Side-chain changes in a nanobody designed against an NlpC/P60 protein

The target was an NlpC/P60 domain-containing protein from Pseudoclavibacter endophyticus.

Target sequence: MMGGGAGWACDEFTQAVYAQAGISLPRGVSAQAAGGTQTSNPQVGDLVVFSGHIGIYAGGNMMWDNPGYASSYVGWQNVYRSMDVIPGGYYFVTYR

Starting nanobody, numbered sequentially along the chain: QVQLVESGGGSVQAGGSLRLSCAASGNTSSIKTMGWFRQGPGKEREGVASILTGFGMTYYTDSVKGRFTISQDNAKNTIYLQMNSLKPEDTAMYFCAGAEKIVFAPTTESDWDYWGRGTQVTVSS

Predicted complex (target, then binder):
């Protein structure tokens, strides 16, 4: 689920984290997913991709993401939450 | 150069709690990740928890999830490890570590640039 408003969109969060790791991600969920390689063996730090949403895999069934309409978070925000909270399934993409 | 100083170690009975602190000094703006490692008697040093200081993203090894909480106070350049429901298996020297790069999980010691001298935690049954 992609957010907007005063906070960070889901793809802006992944973009900002990856930038500090030296990897320039484009804006957009689809663009970020297409730039990597799909994997069935994700590692912590890989991207988790949903229909219209993206986050960072945190191991197990968890991710770090910006939900978007939690944009009342000021500045740099992320949420540690289950990947199951977003309906429709997901897959993993690595830039490693 | 960065220096890391741990405090808060001690002895506690099983089921008890302790809070460790790690104060960073020097060129702390270069640090992107901080974390905790531990080394038990006769064991290799292992990662416990980490935090990406610019993002607040946390990682925990499975053995401490739900019991330990890493946190930070950026104004004091300090991270903490709140350790609840302590078990004898948690007995170890606990080390603070810092890295100048993003490290998503503390699985590889060579990813970390700075190390404290450690603080002892002893959990008696």
């Amino acid at each position: 689920m992609m957010g907007g408003g005063a906070g960070w969109a889901c793809d802006e969060f992944t973009q900002a984290v990856y930038a500090q790791a030296g990897i320039s991600l484009p804006r957009g969920v689809s663009a970020q997913a297409a730039g990597g390689t799909q994997t069935s063996n994700p590692q912590v730090g890989d991207l988790v991709v949903f229909s219209g949403h993206i986050g960072i895999y945190a191991g197990g069934n968890m991710m770090w993401d910006n939900p978007g309409y939690a944009s009342s978070y000021v500045g740099w925000q992320n949420v540690y939450r289950s990947m199951d909270v977003i309906p429709g399934g997901y897959y993993f993409v690595t830039y490693r | 150069q960065v220096q890391l100083v741990e405090s808060g170690g001690g002895s506690v009975q099983a089921g008890g709690s302790l809070r460790l602190s790690c104060a960073a000094s020097g060129n702390t703006s270069s640090i992107k990740t901080m974390g905790w490692f531990r080394q038990g008697p006769g064991k290799e040093r292992e990662g416990v928890a980490s935090i990406l200081t610019g993002f607040g993203m946390t990682y925990y090894t499975d053995s401490v999830k739900g019991r330990f909480t890493i946190s930070q106070d950026n104004a004091k350049n300090t991270i903490y490890l709140q350790m609840n429901s302590l078990k004898p298996e948690d007995t170890a020297m606990y080390f603070c570590a810092g890295a100048e790069k993003i490290v998503f999980a503390p699985t590889t010691e060579s990813d970390w640039d700075y190390w404290g001298r450690g603080t002892q935690v002893t959990v008696s049954s």

All structures and effects on binding were computed, not measured.

The first variant carried T58P in the nanobody's CDR2, where Thr58 made a backbone hydrogen bond to target Trp64. With this change introduced, the predicted verdict for binding was essentially no change. Proline kept the bond, and nanobody Ala105 came to rest against target Val44. A main-chain bond can survive the loss of a side-chain hydroxyl, which may explain the tolerance. The starting design remained the current lead.

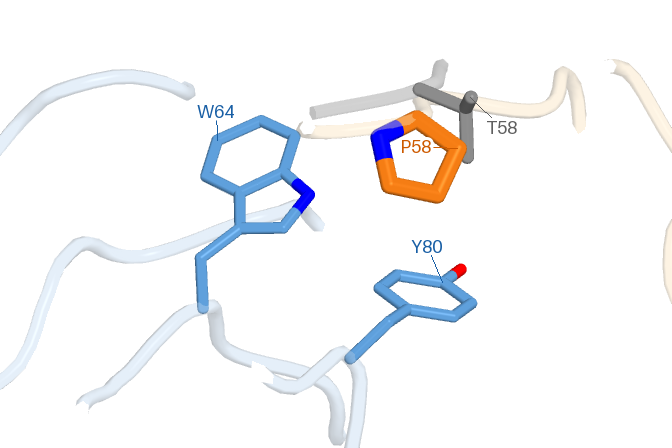
T58P near target Trp64 and Tyr80, with the old side chain gray, the new one orange and target residues blue, as in all close-ups. Each close-up shows one of several predicted models, with close polar atoms joined by dashes; a bond that most other predictions lack is treated as absent in the text.

Y59F in CDR2 was paired with F104R in CDR3. Tyr59 lay against target Val44, while Phe104 covered target Val17, Val44 and Gly45. The variant was expected to bind far more weakly than the current lead, and it yielded no reliable pose. Placing a charge on a nonpolar patch was the likelier problem, although the lost tyrosine hydroxyl could also have mattered.

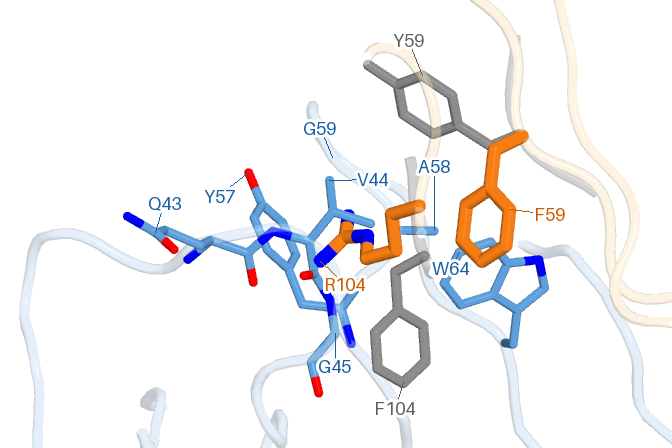
F104R and Y59F laid onto the earlier design's pose, near target Val44, Gly45 and Trp64.

F55L changed a CDR2 residue that packed against Ala16, Val17 and Gln20 of a target helix and Trp76 of a target loop. Its backbone also hydrogen-bonded to target Asn78. The upshot was much worse predicted binding, with no dependable placement of the nanobody. Leucine is hydrophobic but smaller and branched, and perhaps could not span helix and loop as the flat ring did.

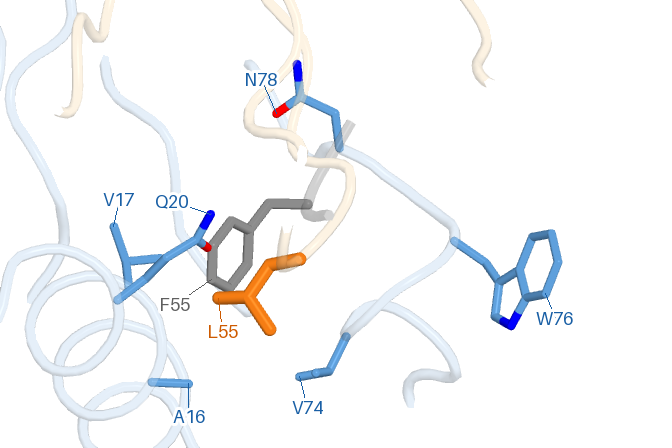
F55L beside target Ala16, Val17, Gln20 and Trp76.

F55M replaced the same ring, between the target helix and Trp76, with a flexible chain. If methionine was introduced, the computed verdict was severe impairment. The bound arrangement was again uncertain. Methionine often adapts to nonpolar pockets, so the result suggested that shape mattered here as well as hydrophobicity.

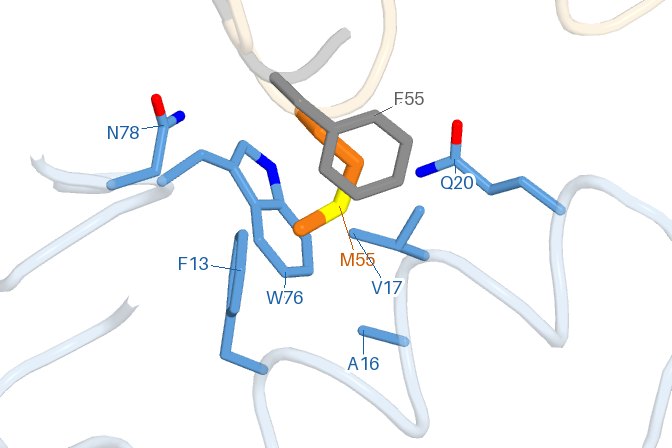
F55M beside target Ala16, Val17, Gln20 and Trp76.

F104I removed the CDR3 ring from target Val17, Val44 and Gly45. This variant was predicted to show far weaker binding than the current lead, and no convincing complex emerged. Glycine leaves its backbone exposed to a flat ring, and the shorter, branched isoleucine probably covered that surface poorly.

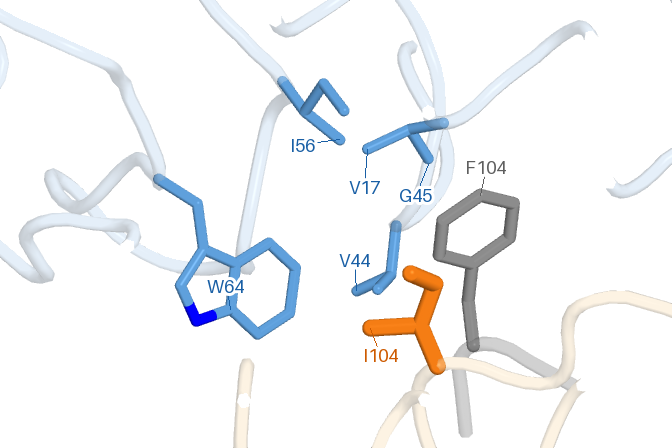
F104I beside target Val17, Val44 and Gly45.

T58I returned to the nanobody threonine whose backbone bonded to target Trp64. In the model, this variant bound the target better. The bond persisted, while nanobody Lys32 gained packing against target Gln20, and nanobody Ala105 against target Val44. The contacts did not fully explain the gain, since proline had produced the Ala105 contact without benefit. Isoleucine keeps threonine's beta branching and may have favored a suitable backbone shape. The T58I variant became the current lead.

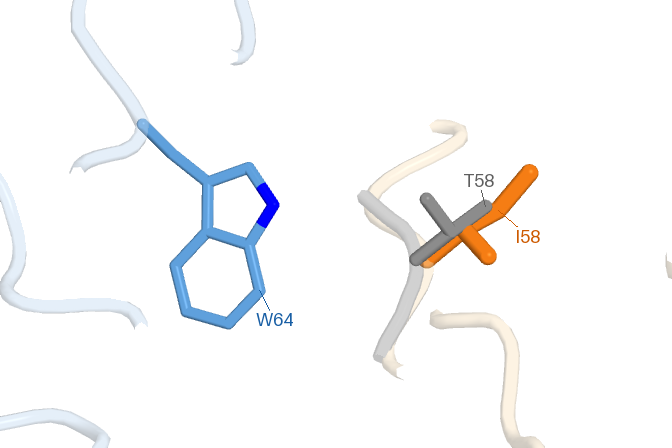
T58I beside target Trp64.

F55L and F104L were combined on this background. Phe55 lay between the target helix and Trp76, and Phe104 now reached target Ile56 as well as Val17, Val44 and Gly45. With both leucines introduced, the predicted verdict was a large impairment, and the pose could not be established. F55L had been damaging alone, so the cost of F104L remained unknown.

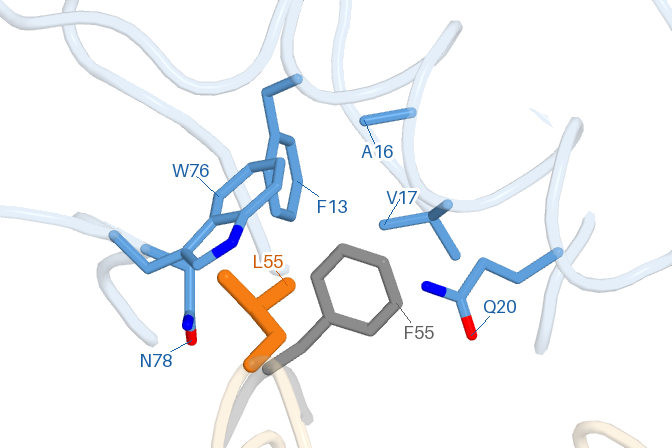
F55L laid onto the earlier design's pose, near target Val17, Gln20 and Trp76.

K101E and I102V altered neighbors in CDR3. Lys101 had no lasting target contact, whereas Ile102 packed against target Gln20 and Ala21. The variant was expected to bind more weakly than the current lead. Glu101 also made no lasting contact and Val102 kept both partners, so the contacts left the decline unexplained. Either the charge reversal or the missing carbon could have been responsible.

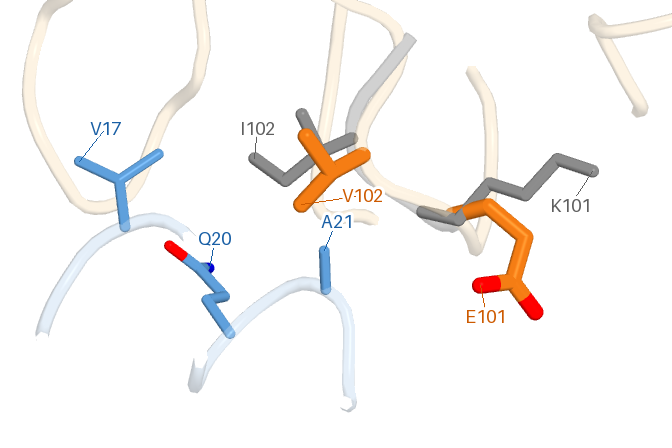
I102V and K101E with target Val17, Gln20 and Ala21.

F55L was next joined by I102L, changing two nanobody residues that shared target Gln20 as a partner. The computed result was much worse binding, without a trustworthy pose. Losing the Phe55 ring could account for this, leaving the suitability of Leu102 open.

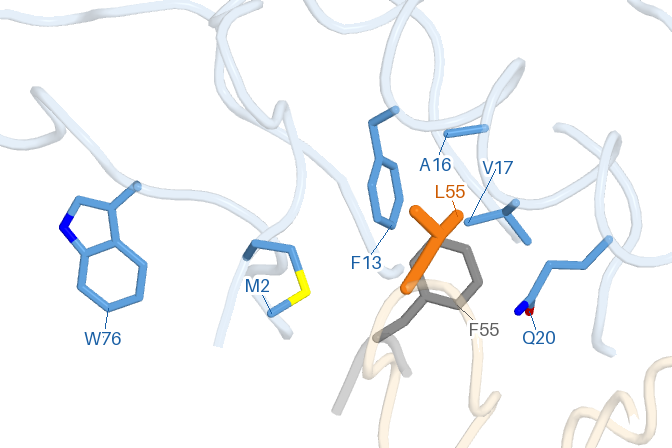
F55L near target Ala16, Val17, Gln20 and Trp76.

G54R in CDR2 was paired with A105S in CDR3. Gly54 only grazed target Trp76, and Ala105 rested on target Val44. When both were introduced, the predicted verdict was improvement. Arg54 brushed target Gln20 and Trp76, Ser105 stayed on Val44, and nanobody Met57 regained a contact with target Ile56 seen in the starting design. Both new residues are polar and may have suited partly exposed positions, but neither could be credited separately. This variant, carrying T58I, G54R and A105S, became the current lead.

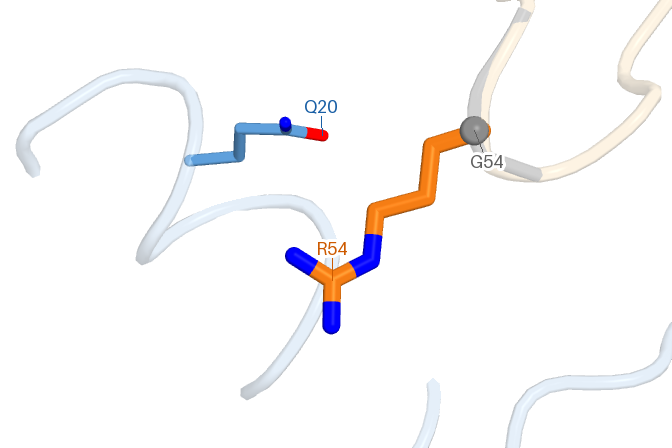
G54R beside target Gln20.

F55W enlarged the nanobody ring that lay against target Ala16, Val17, Gln20 and Trp76. The variant was predicted to show much weaker binding than the current lead. Yet tryptophan packed against target Phe13, Ala16, Val17 and Trp76, hydrogen-bonded to Gln20 and kept the backbone bond to Asn78. These contacts offered no explanation for the loss. Together with the smaller replacements, the result suggested a site closely fitted to phenylalanine.

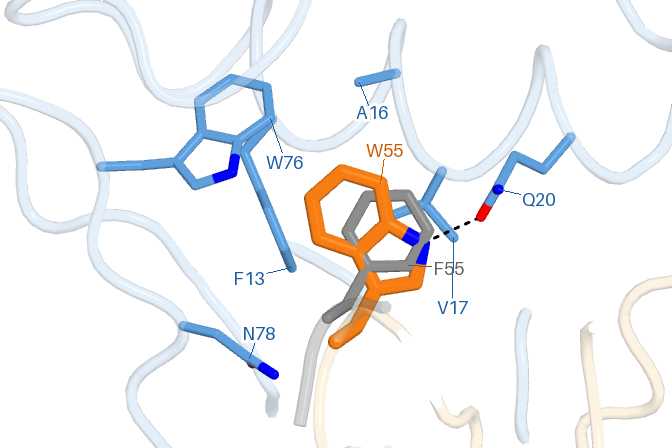
F55W beside target Phe13, Val17, Gln20 and Trp76.

L52Q changed a CDR2 leucine that made only glancing contact with target Val17. The modelled outcome was far worse binding. Gln52 had no stable target contact, nanobody Met57 lost target Ile56, and nanobody Ile102 lost target Ala21. Leucine had probably supported the contacting residues of both loops, a role poorly served by a polar amide.

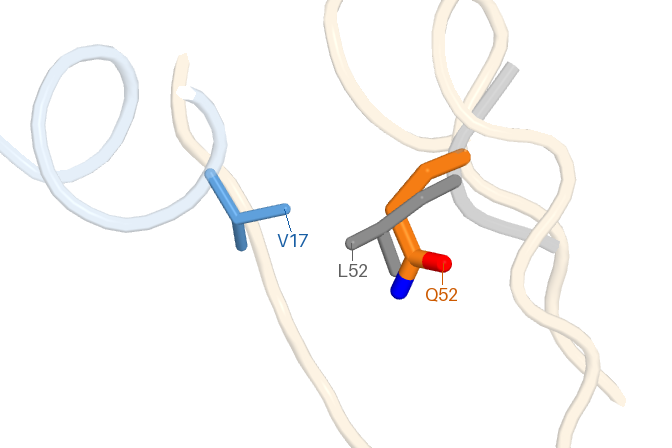
L52Q near target Val17.

S105I put a larger, nonpolar side chain where nanobody Ser105 met target Val44. With isoleucine introduced, the computed verdict was strong impairment. Ile105 still touched Val44, but nanobody Tyr59 no longer did, and nanobody Phe55 exchanged target Trp76 for Trp8. The added bulk appeared to have shifted the nanobody on the target.

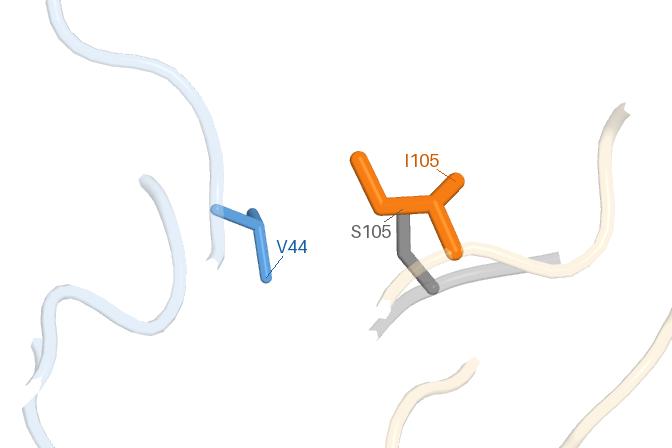
S105I beside target Val44.

L52F and F104L swapped residue types between the loops. Nanobody Leu52 skimmed target Val17, and Phe104 covered target Val17, Val44, Gly45 and Ile56. The variant was expected to bind far more weakly than the current lead, and its placement was unresolved. A ring at 52 apparently could not make up for one lost at 104, and may itself have caused crowding.

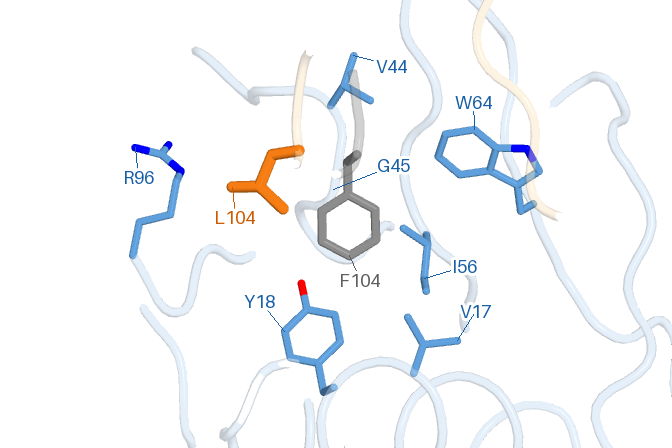
F104L laid onto the earlier design's pose, near target Val17, Val44, Gly45 and Ile56.

S105L again replaced the nanobody serine on target Val44, this time without beta branching. The upshot was much worse predicted binding. Leucine kept the Val44 contact, and no other contact change accounted for the drop. Since alanine and serine had both been accommodated and isoleucine had not, limited space was the simplest inference.

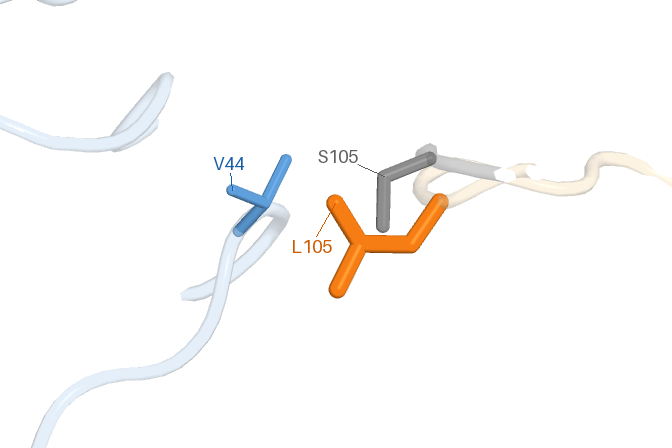
S105L beside target Val44.

F55L and I102V shrank two nanobody residues on the target helix: Phe55 at Ala16, Val17 and Gln20, and Ile102 at Gln20 and Ala21. If both were introduced, the predicted verdict was a large impairment. Val102 kept its partners. Leu55 retained target Val17 and Gln20 and formed a main-chain hydrogen bond with target Gly3, but lost target Ala16, Trp76 and Asn78. This fitted the idea that leucine could not bridge helix and loop, though I102V may have contributed.

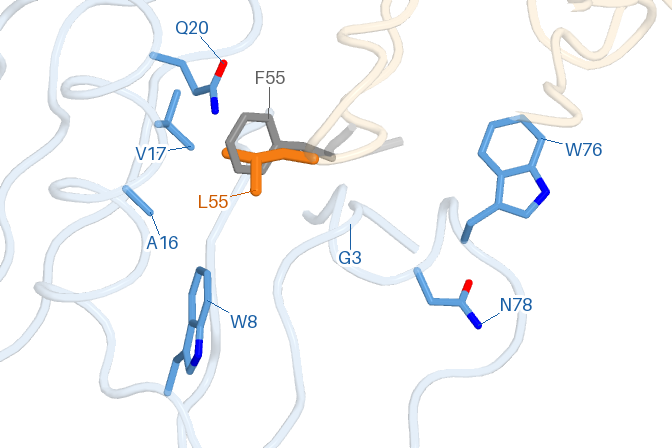
F55L with target Gly3, Val17, Gln20 and Trp76.

R54M and F55Q changed adjacent CDR2 residues. Arg54 lightly touched target Gln20 and Trp76, while Phe55 linked the target helix to Trp76 and Asn78. The variant was predicted to show far weaker binding than the current lead. Both new residues packed only against Trp76. Nanobody Lys32 gained a hydrogen bond to the backbone of target Gln20, but nanobody Ile58 lost its bond to target Trp64. Glutamine's withdrawal from the helix was a plausible cause, although the changes were not separated.

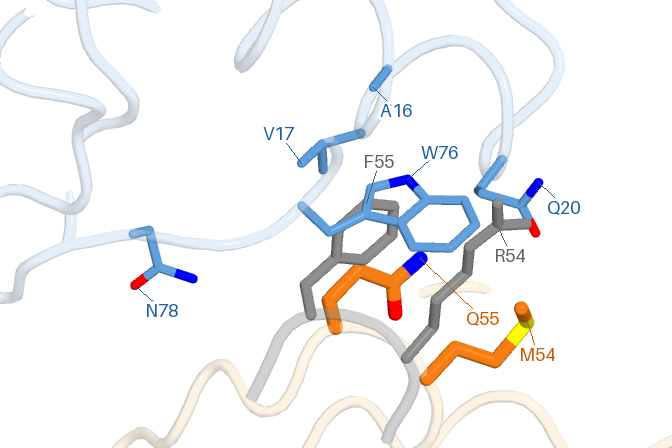
F55Q and R54M near target Val17, Gln20 and Trp76.

F55I placed a beta-branched residue in the nanobody's site between the target helix and Trp76. By computation, this variant bound much worse, and no credible pose was found. Like leucine and methionine, isoleucine presumably supplied nonpolar surface in an unsuitable shape.

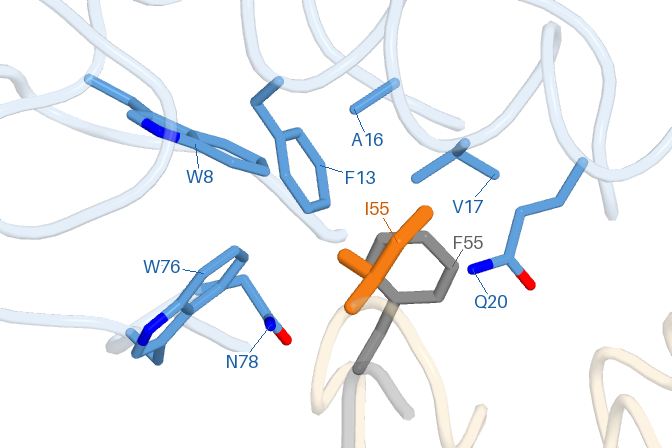
F55I near target Ala16, Val17, Gln20 and Trp76.

F55E was combined with I102H. Nanobody Phe55 covered target Ala16, Val17, Gln20 and Trp76, and Ile102 met target Gln20 and Ala21. With these changes introduced, the predicted verdict was severe impairment, and the complex was poorly defined. A carboxylate is costly to bury against nonpolar residues, which probably obscured any effect of the histidine.

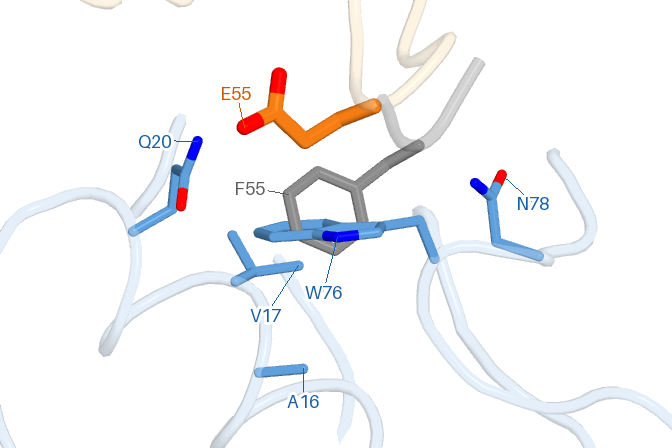
F55E near target Ala16, Val17, Gln20 and Trp76.

The best design overall carried G54R, T58I and A105S. It was predicted to bind far better than the starting nanobody, although its modelled interface was only moderately certain.

Final sequence: QVQLVESGGGSVQAGGSLRLSCAASGNTSSIKTMGWFRQGPGKEREGVASILTRFGMIYYTDSVKGRFTISQDNAKNTIYLQMNSLKPEDTAMYFCAGAEKIVFSPTTESDWDYWGRGTQVTVSS

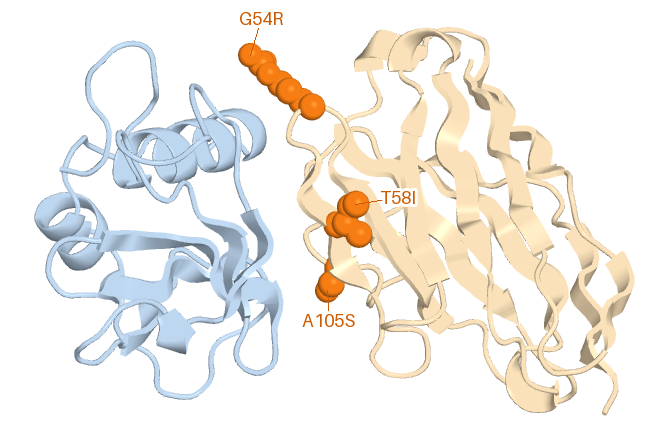
The final complex, with the target pale blue, the nanobody pale orange and the side chains that differ from the start as orange spheres.

Against this target, the predictions favored two phenylalanines on a largely nonpolar surface. Nanobody Phe55 bridged the target helix around Val17 and the loop bearing Trp76, with a backbone bond to Asn78. Nanobody Phe104 covered target Val17, Val44, Gly45 and Ile56. Around them, nanobody Met57 packed against target Phe13, Val17, Ile56 and Trp64, Tyr59 against Val44, and Ile102 against Gln20 and Ala21. The case for keeping these three rested mainly on their contacts, since none was changed alone.

The predictions also favored isoleucine at nanobody position 58, with its backbone bond to target Trp64, a supporting leucine at 52, and a small residue at 105, where serine helped or was tolerated alongside Arg54. They argued against replacing either phenylalanine, even with another hydrophobic residue, and against a polar amide at 52 or a bulky aliphatic side chain at 105.